# Minibinder design against a chromosome segregation ATPase-like protein

The target is a chromosome segregation ATPase-like protein from Aphanothecaceae, and the sequence used here may be a single domain of it.

Target sequence: MNWYLVSCRPNKRDLFLKQLDFEIDKNQLGDLFLEKISPSDAMYKDMVLLQISDLSSARIHLKKIEQFQKIEARALSERQVQQFLG

Starting binder, 72 residues: GKKKLSPEELKELRKFIERFRELQKKYKNDPDGQYILRIALEYYKDRFRDNPEFREFLKEVKKEEREKKKKQ

Here is the predicted structure of the unmutated complex.
Amino acid sequence: MNWYLVSCRPNKRDLFLKQLDFEIDKNQLGDLFLEKISPSDAMYKDMVLLQISDLSSARIHLKKIEQFQKIEARALSERQVQQFLG
Amino acid sequence: GKKKLSPEELKELRKFIERFRELQKKYKNDPDGQYILRIALEYYKDRFRDNPEFREFLKEVKKEEREKKKKQ
Repeated sequence: MNWYLVSCRPNKRDLFLKQLDFEIDKNQLGDLFLEKISPSDAMYKDMVLLQISDLSSARIHLKKIEQFQKIEARALSERQVQQFLG
Repeated sequence: GKKKLSPEELKELRKFIERFRELQKKYKNDPDGQYILRIALEYYKDRFRDNPEFREFLKEVKKEEREKKKKQ
């Protein structure tokens, strides 16, 4: 499992997370989407860090979410995760 | 003709440019931070690529990267 950077439509991060939580509950995806972190820096206000067990499966579900824009295919290192957090 | 940004969009763009420059200094010798900044820059390109202020900013960044490579 790895950390990935996800971007959302402008100013829609909270709505994206709500829609993602609904999708996880509806389809029982707790083993696919393991953790979610929202960076507090204003520069990253439309971005979310997701810990994902399988990128290909995660993409299928993320594409159903209206506010989803992109997931970077390259996994983040732990150091990069800490840098998003400050 | 280019499309004018709303006042709110222009304020957002200018805050991004200011914050990018701050973090660029912070991550001067930090490739992991530089990668993060590159991802953020690509995200803002999708929103603001037709704005002349943003285009000038991108030209400055690209020129700085070329000059940095010449000295190394």

The site on the target spans a helix (R79, Q80, Q83, F84), strand residues such as L5, S7 and M47, and the surrounding loops. One loop, from D41 to D46, sets the hydrophobic M43 and Y44 among charged side chains. The binder meets this surface with its first two helices and the loop between them.

Structures and binding outcomes alike are computer predictions, with nothing measured. Each trial starts from the best design so far and is compared with it.

## Trial 1: E12→Q + D30→A

E12→Q + D30→A is predicted to weaken binding. In the binder's first helix, E12 forms a salt bridge with target K45, which neutral Q12 only grazes. In the binder's loop, D30 pairs with target R79 and hydrogen-bonds to target Q83, while alanine makes no lasting contact. Either loss could account for the result.

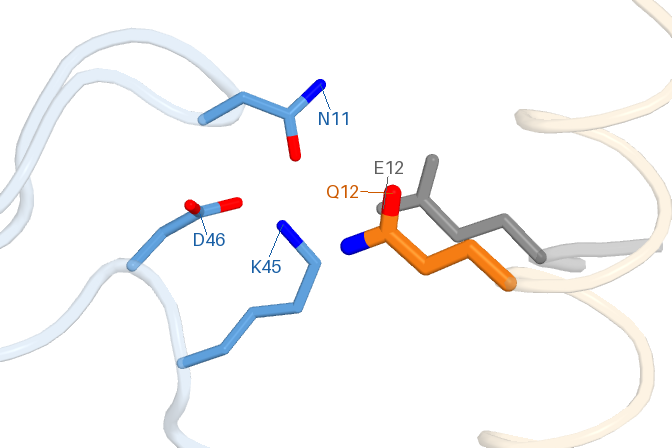
E12→Q beside target N11, K45 and D46, with the old side chain in gray, the new one in orange and target residues in blue. These views use one predicted model apiece and draw its polar contacts as dashes; the description keeps to bonds found in a majority of the models.

## Trial 2: F20→Y + Y27→E

The first-helix pair F20→Y + Y27→E is predicted to be damaging. Binder position 20 only brushes target M43 with either ring. Binder Y27 rests against target Q83, and glutamate gives up most of that contact, a plausible cause that the paired changes leave unconfirmed.

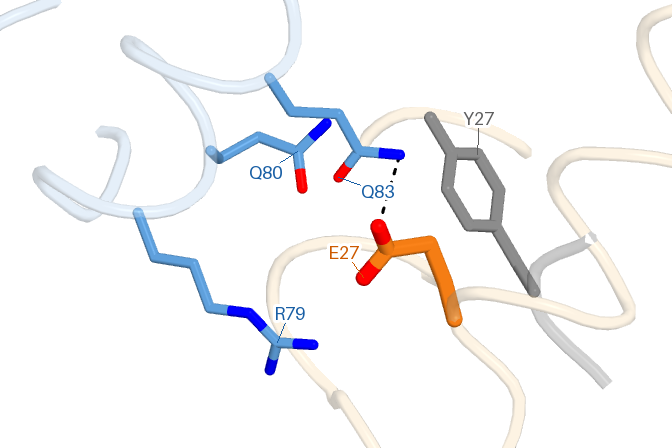
Y27→E with target R79, Q80 and Q83.

## Trial 3: E12→Q + I36→M

Weaker binding is predicted for E12→Q + I36→M. Binder Q12 stays against target K45 and hydrogen-bonds to target N11, but the salt bridge is gone. In the binder's second helix, I36 nestles among target Y44, Q80, Q83 and F84. The longer, unbranched methionine loses the contact with target Y44, suggesting a poorer fit.

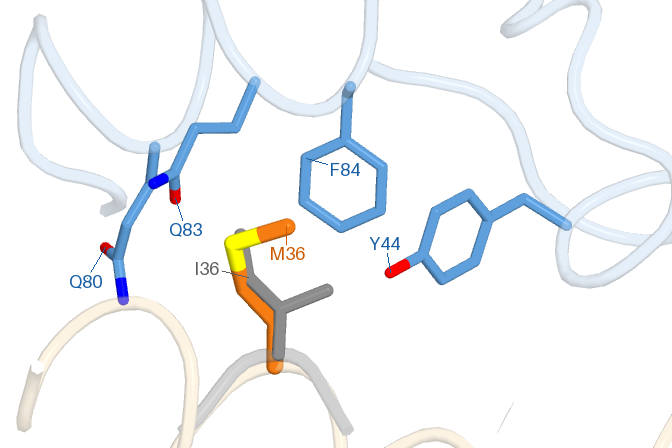
I36→M among target Y44, Q80, Q83 and F84.

## Trial 4: Y27→F + I39→V

Y27→F + I39→V is predicted to weaken binding. Binder F27 still lies against target Q83, and V39, in the second helix, keeps isoleucine's contacts with target L5 and E72. The changes remove a hydroxyl and a little hydrophobic bulk, but the contacts do not explain the outcome.

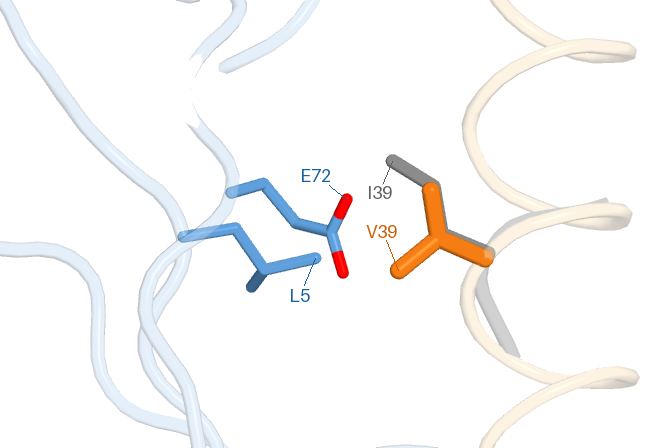
I39→V next to target L5 and E72.

## Trial 5: F20→H + Y43→T

F20→H + Y43→T is predicted to be severely damaging. The binder can no longer be placed reliably, so its new contacts are unknown. Beforehand, Y43 in its second helix lies against target S7, D46 and M47 and hydrogen-bonds to D46 and the C8 backbone. Threonine is probably too short to do the same, although putting a polar histidine at binder position 20 may also contribute.

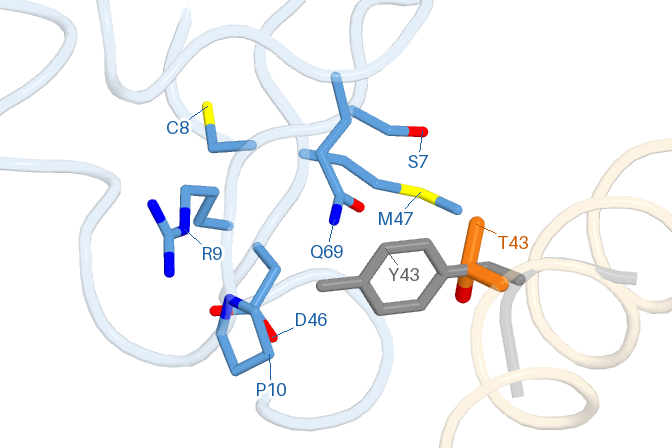
Y43→T with target S7, C8, R9, P10, D46, M47 and Q69.

## Trial 6: F16→Y + Y44→Q

Changing the binder by F16→Y + Y44→Q is predicted to weaken binding. Position 16, in the first helix, stays against target M43, and position 44, in the second, remains marginal to the interface. Elsewhere, binder F20 and A40 gain contacts, while E12 and R19 lose their close fit against target K45 and M43, respectively. This suggests a less favorable seating of the helices.

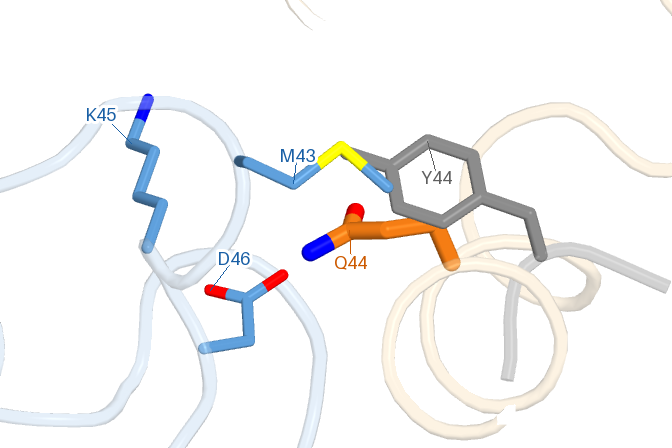
Binder Y44→Q near target M43, K45 and D46.

## Trial 7: E12→M + I39→Q

E12→M + I39→Q is predicted to be damaging. Binder M12 lies along target K45 but cannot pair with its charge. Binder Q39 loses target E72 and sets a polar amide by the hydrophobic target L5. New hydrogen bonds from binder D32 and Y44 apparently do not compensate.

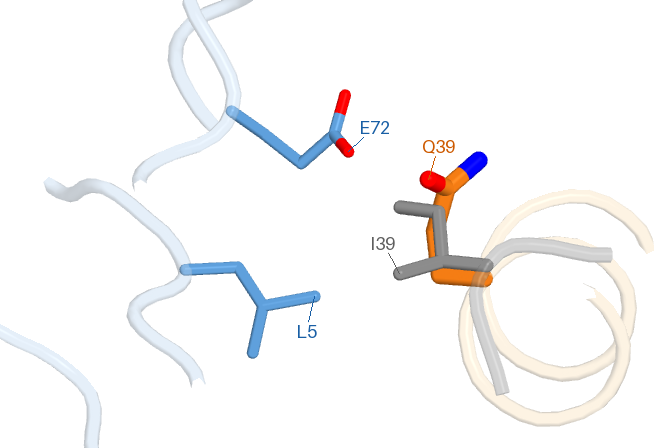
I39→Q beside target L5 and E72.

## Trial 8: D32→E + G33→S

D32→E + G33→S is predicted to be tolerated, leaving binding about the same. At the start of the binder's second helix, E32 keeps the salt bridge to target R79 and adds hydrogen bonds with target S77 and Q80. Binder S33 hydrogen-bonds to target Q83, as the glycine backbone does. The extra contacts bring no clear benefit, and the starting design remains the best design so far.

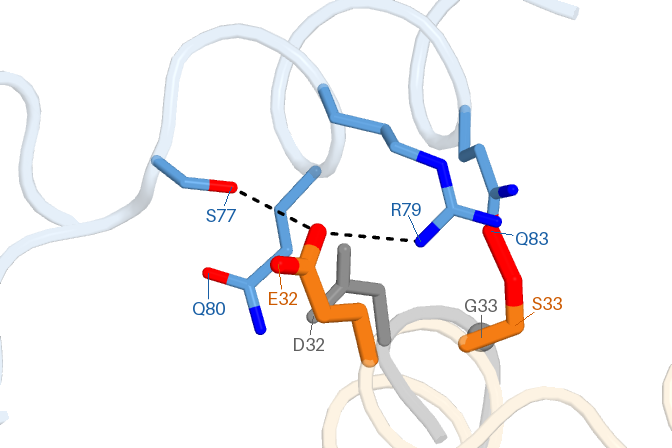
D32→E + G33→S with target S77, R79, Q80 and Q83.

## Trial 9: F16→Y + I36→M

Binding is predicted to weaken with F16→Y + I36→M. Binder Y16 keeps its contact with target M43, while M36 again loses target Y44, which binder A40 now touches. Both changes have fared poorly with other partners, but neither is tested alone.

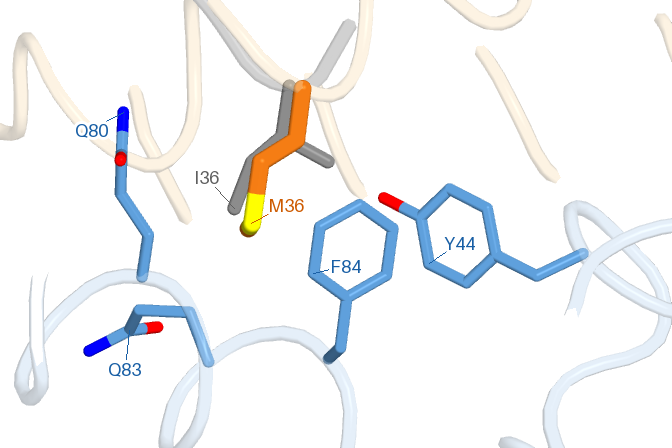
I36→M with target Y44, Q80, Q83 and F84.

## Trial 10: A40→W

A40→W is predicted to weaken binding greatly. This alanine in the binder's second helix lightly touches target M43, Y44 and M47. With tryptophan, no dependable bound arrangement emerges. The likely reason is lack of room: a light contact need not mean a cavity large enough for an indole ring.

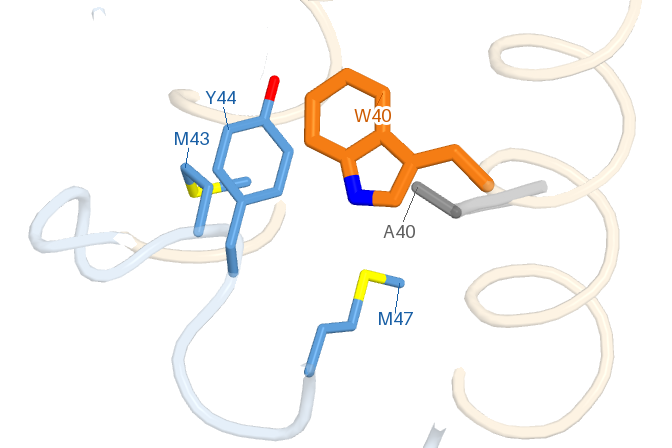
A40→W facing target M43, Y44 and M47.

## Trial 11: D30→E + D32→E

D30→E + D32→E is predicted to be neutral and is not kept. Both binder acids grow longer and lose their salt bridges to target R79, and position 30 also loses its hydrogen bond to target Q83. New hydrogen bonds between binder E32 and target S77 and Q80 may offset these losses.

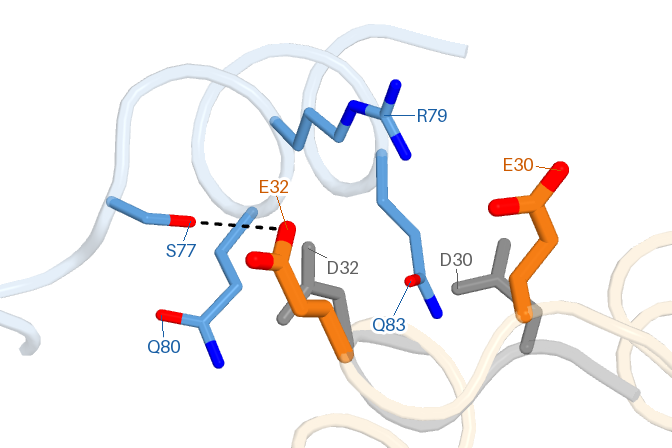
D30→E + D32→E beside target S77, R79, Q80 and Q83.

## Trial 12: Y27→K + E42→K

Y27→K + E42→K is predicted to strengthen binding. Binder K27 stays against target Q83 and adds a hydrogen bond to it. In the second helix, binder E42 has no stable partner, whereas K42 forms a salt bridge with target E72 despite the like charge of target K70 nearby. Either lysine could supply the gain, which survives the loss of contacts from binder G33 to target Q83 and binder I39 to target E72. Both changes are carried forward.

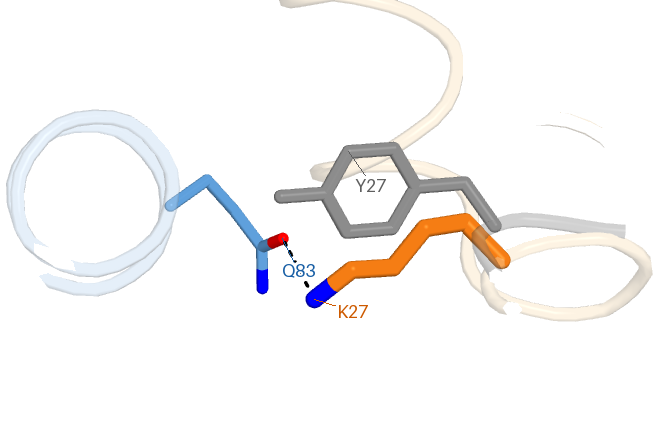
Y27→K next to target Q83.

## Trial 13: F16→A + A40→P

A large loss of binding is predicted for F16→A + A40→P. Binder A16 scarcely reaches target M43, which the phenyl ring covers more closely. Binder P40 presses against target M43, Y44 and M47, but proline tends to distort a helix. Such distortion could explain why binder I36 loses target Y44 and binder K42 loses its salt bridge.

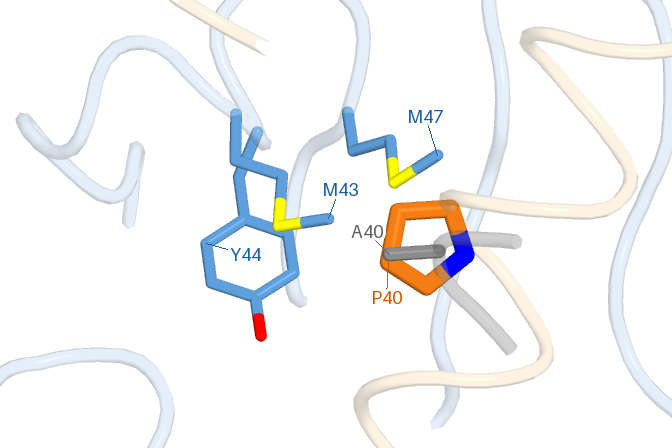
A40→P with target M43, Y44 and M47.

## Trial 14: R38→Q

R38→Q is predicted to leave binding essentially unchanged and is not kept. Neither side chain at this position in the binder's second helix has a lasting contact with the target, so the charge seems dispensable to the interface.

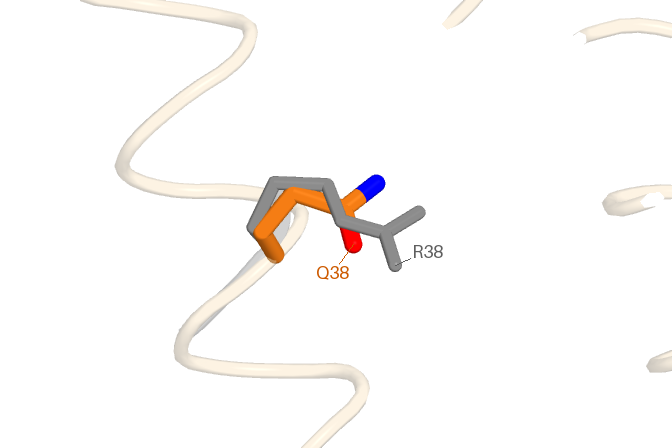
R38→Q, with no target residue close enough to draw.

## Trial 15: I36→V

I36→V is predicted to be advantageous and joins the best design so far. Binder V36 touches target Y44, Q80, Q83 and F84, just as isoleucine does, so the contacts alone do not explain the gain. A compact, branched side chain may fit this space more easily, which would agree with both I36→M trials.

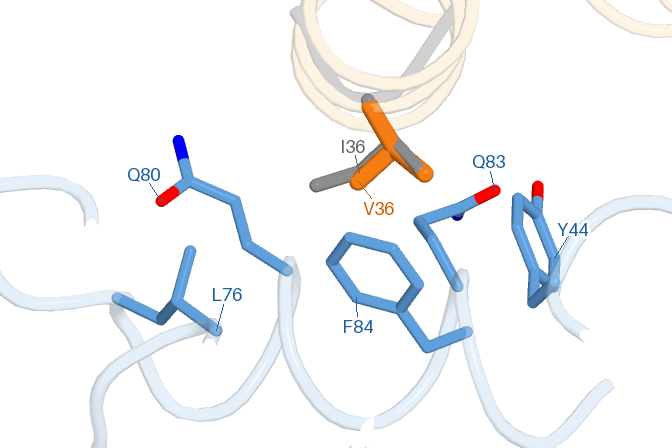
I36→V among target Y44, L76, Q80, Q83 and F84.

## Trial 16: Y35→H + R47→L

The second-helix pair Y35→H + R47→L is predicted to be damaging. Binder H35 retains the contact with target Q80. Binder R47 lies against target P10 and forms a salt bridge with target D46, whereas leucine only skims P10. Losing that bridge plausibly outweighs any relief from the like charge of target K45.

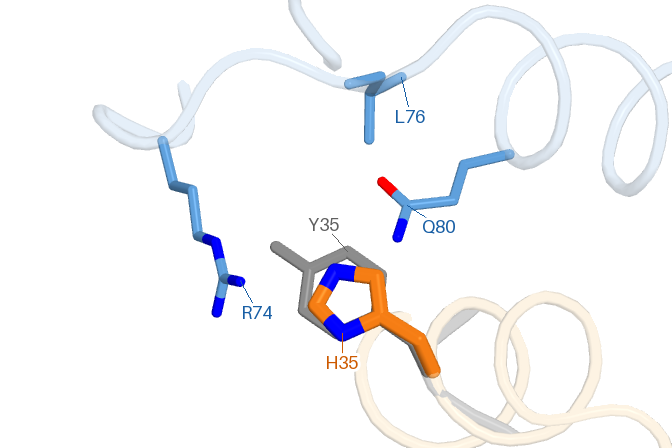
Y35→H near target R74, L76 and Q80.

## Trial 17: K15→A + I39→L

Stronger binding is predicted for K15→A + I39→L, and both changes are kept. Binder position 15, in the first helix, has no persistent target contact before or after. Binder L39 holds target L5 and regains target E72, against which binder K42 now also settles. Leucine's different branching may suit this surface, though an indirect effect of the helix-favoring A15 is possible.

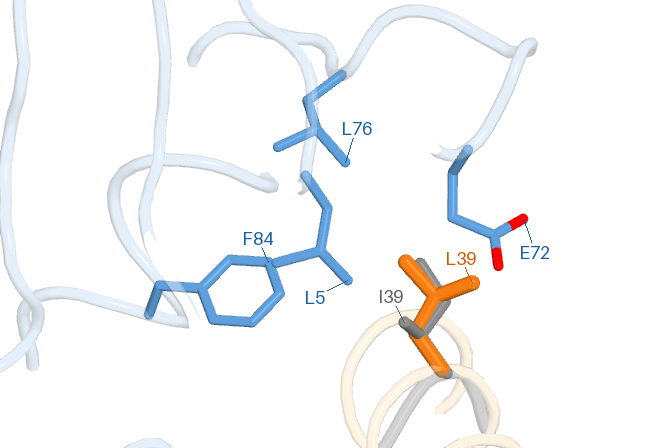
I39→L with target L5, E72, L76 and F84.

## Trial 18: K70→A

Binder K70→A is predicted to be tolerated without benefit and is not kept. The position lies in the third helix, where neither lysine nor alanine steadily engages the target.

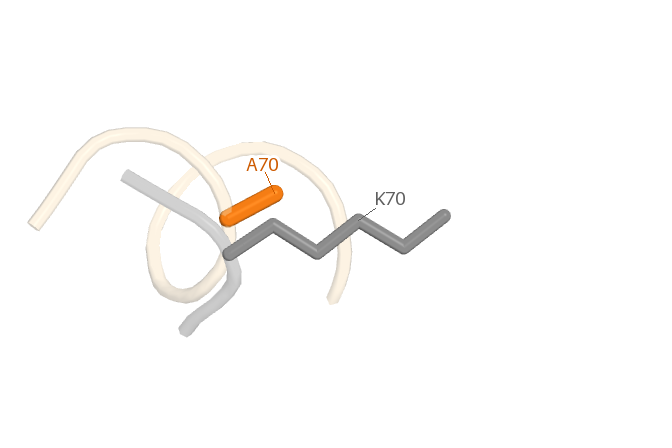
Binder K70→A, with no target residue near enough to show.

## The resulting design: K15→A + Y27→K + I36→V + I39→L + E42→K

The best design overall combines the changes from trials 12, 15 and 17. It is predicted to bind far better than the starting design, with a confidently modelled interface.

Final sequence: GKKKLSPEELKELRAFIERFRELQKKKKNDPDGQYVLRLALKYYKDRFRDNPEFREFLKEVKKEEREKKKKQ

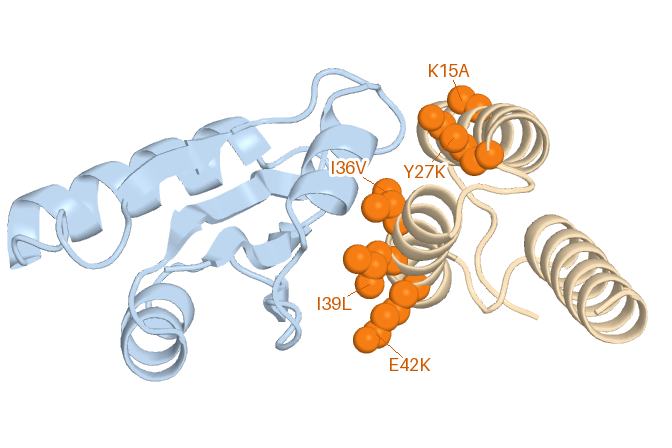
The whole final complex, with the target in pale blue, the binder in pale orange and side chains that differ from the start as orange spheres.

## What this target wants from a binder

The predictions favor a second helix with a closely fitted hydrophobic face. Valine at binder position 36 suits the space by target Y44 and F84, and is the only gain isolated by a single change. The favored design also has leucine at 39 against target L5, a small alanine at 40, and tyrosine at 43 reaching target D46 and the C8 backbone. Binder F16, L23 and L37 cover target M43.

Around this core, the predictions favor complementary polar groups. Binder E12 pairs with target K45, R19 with target D41, D32 with target R79, K42 with target E72 and R47 with target D46, while binder K27 and D30 hydrogen-bond to target Q83. These roles are inferred from paired changes or from contacts alone. Glutamate is tolerated at binder positions 30 and 32, and the changes tried at 38 and 70 matter little.

The largest predicted losses argue against tryptophan at binder position 40, proline there combined with alanine at 16, and threonine at 43 combined with histidine at 20. Designs that neutralize binder E12 or R47, or carry tyrosine at 16, methionine at 36, or valine or glutamine at 39, are also predicted to bind more weakly, though each of these comes with a second change.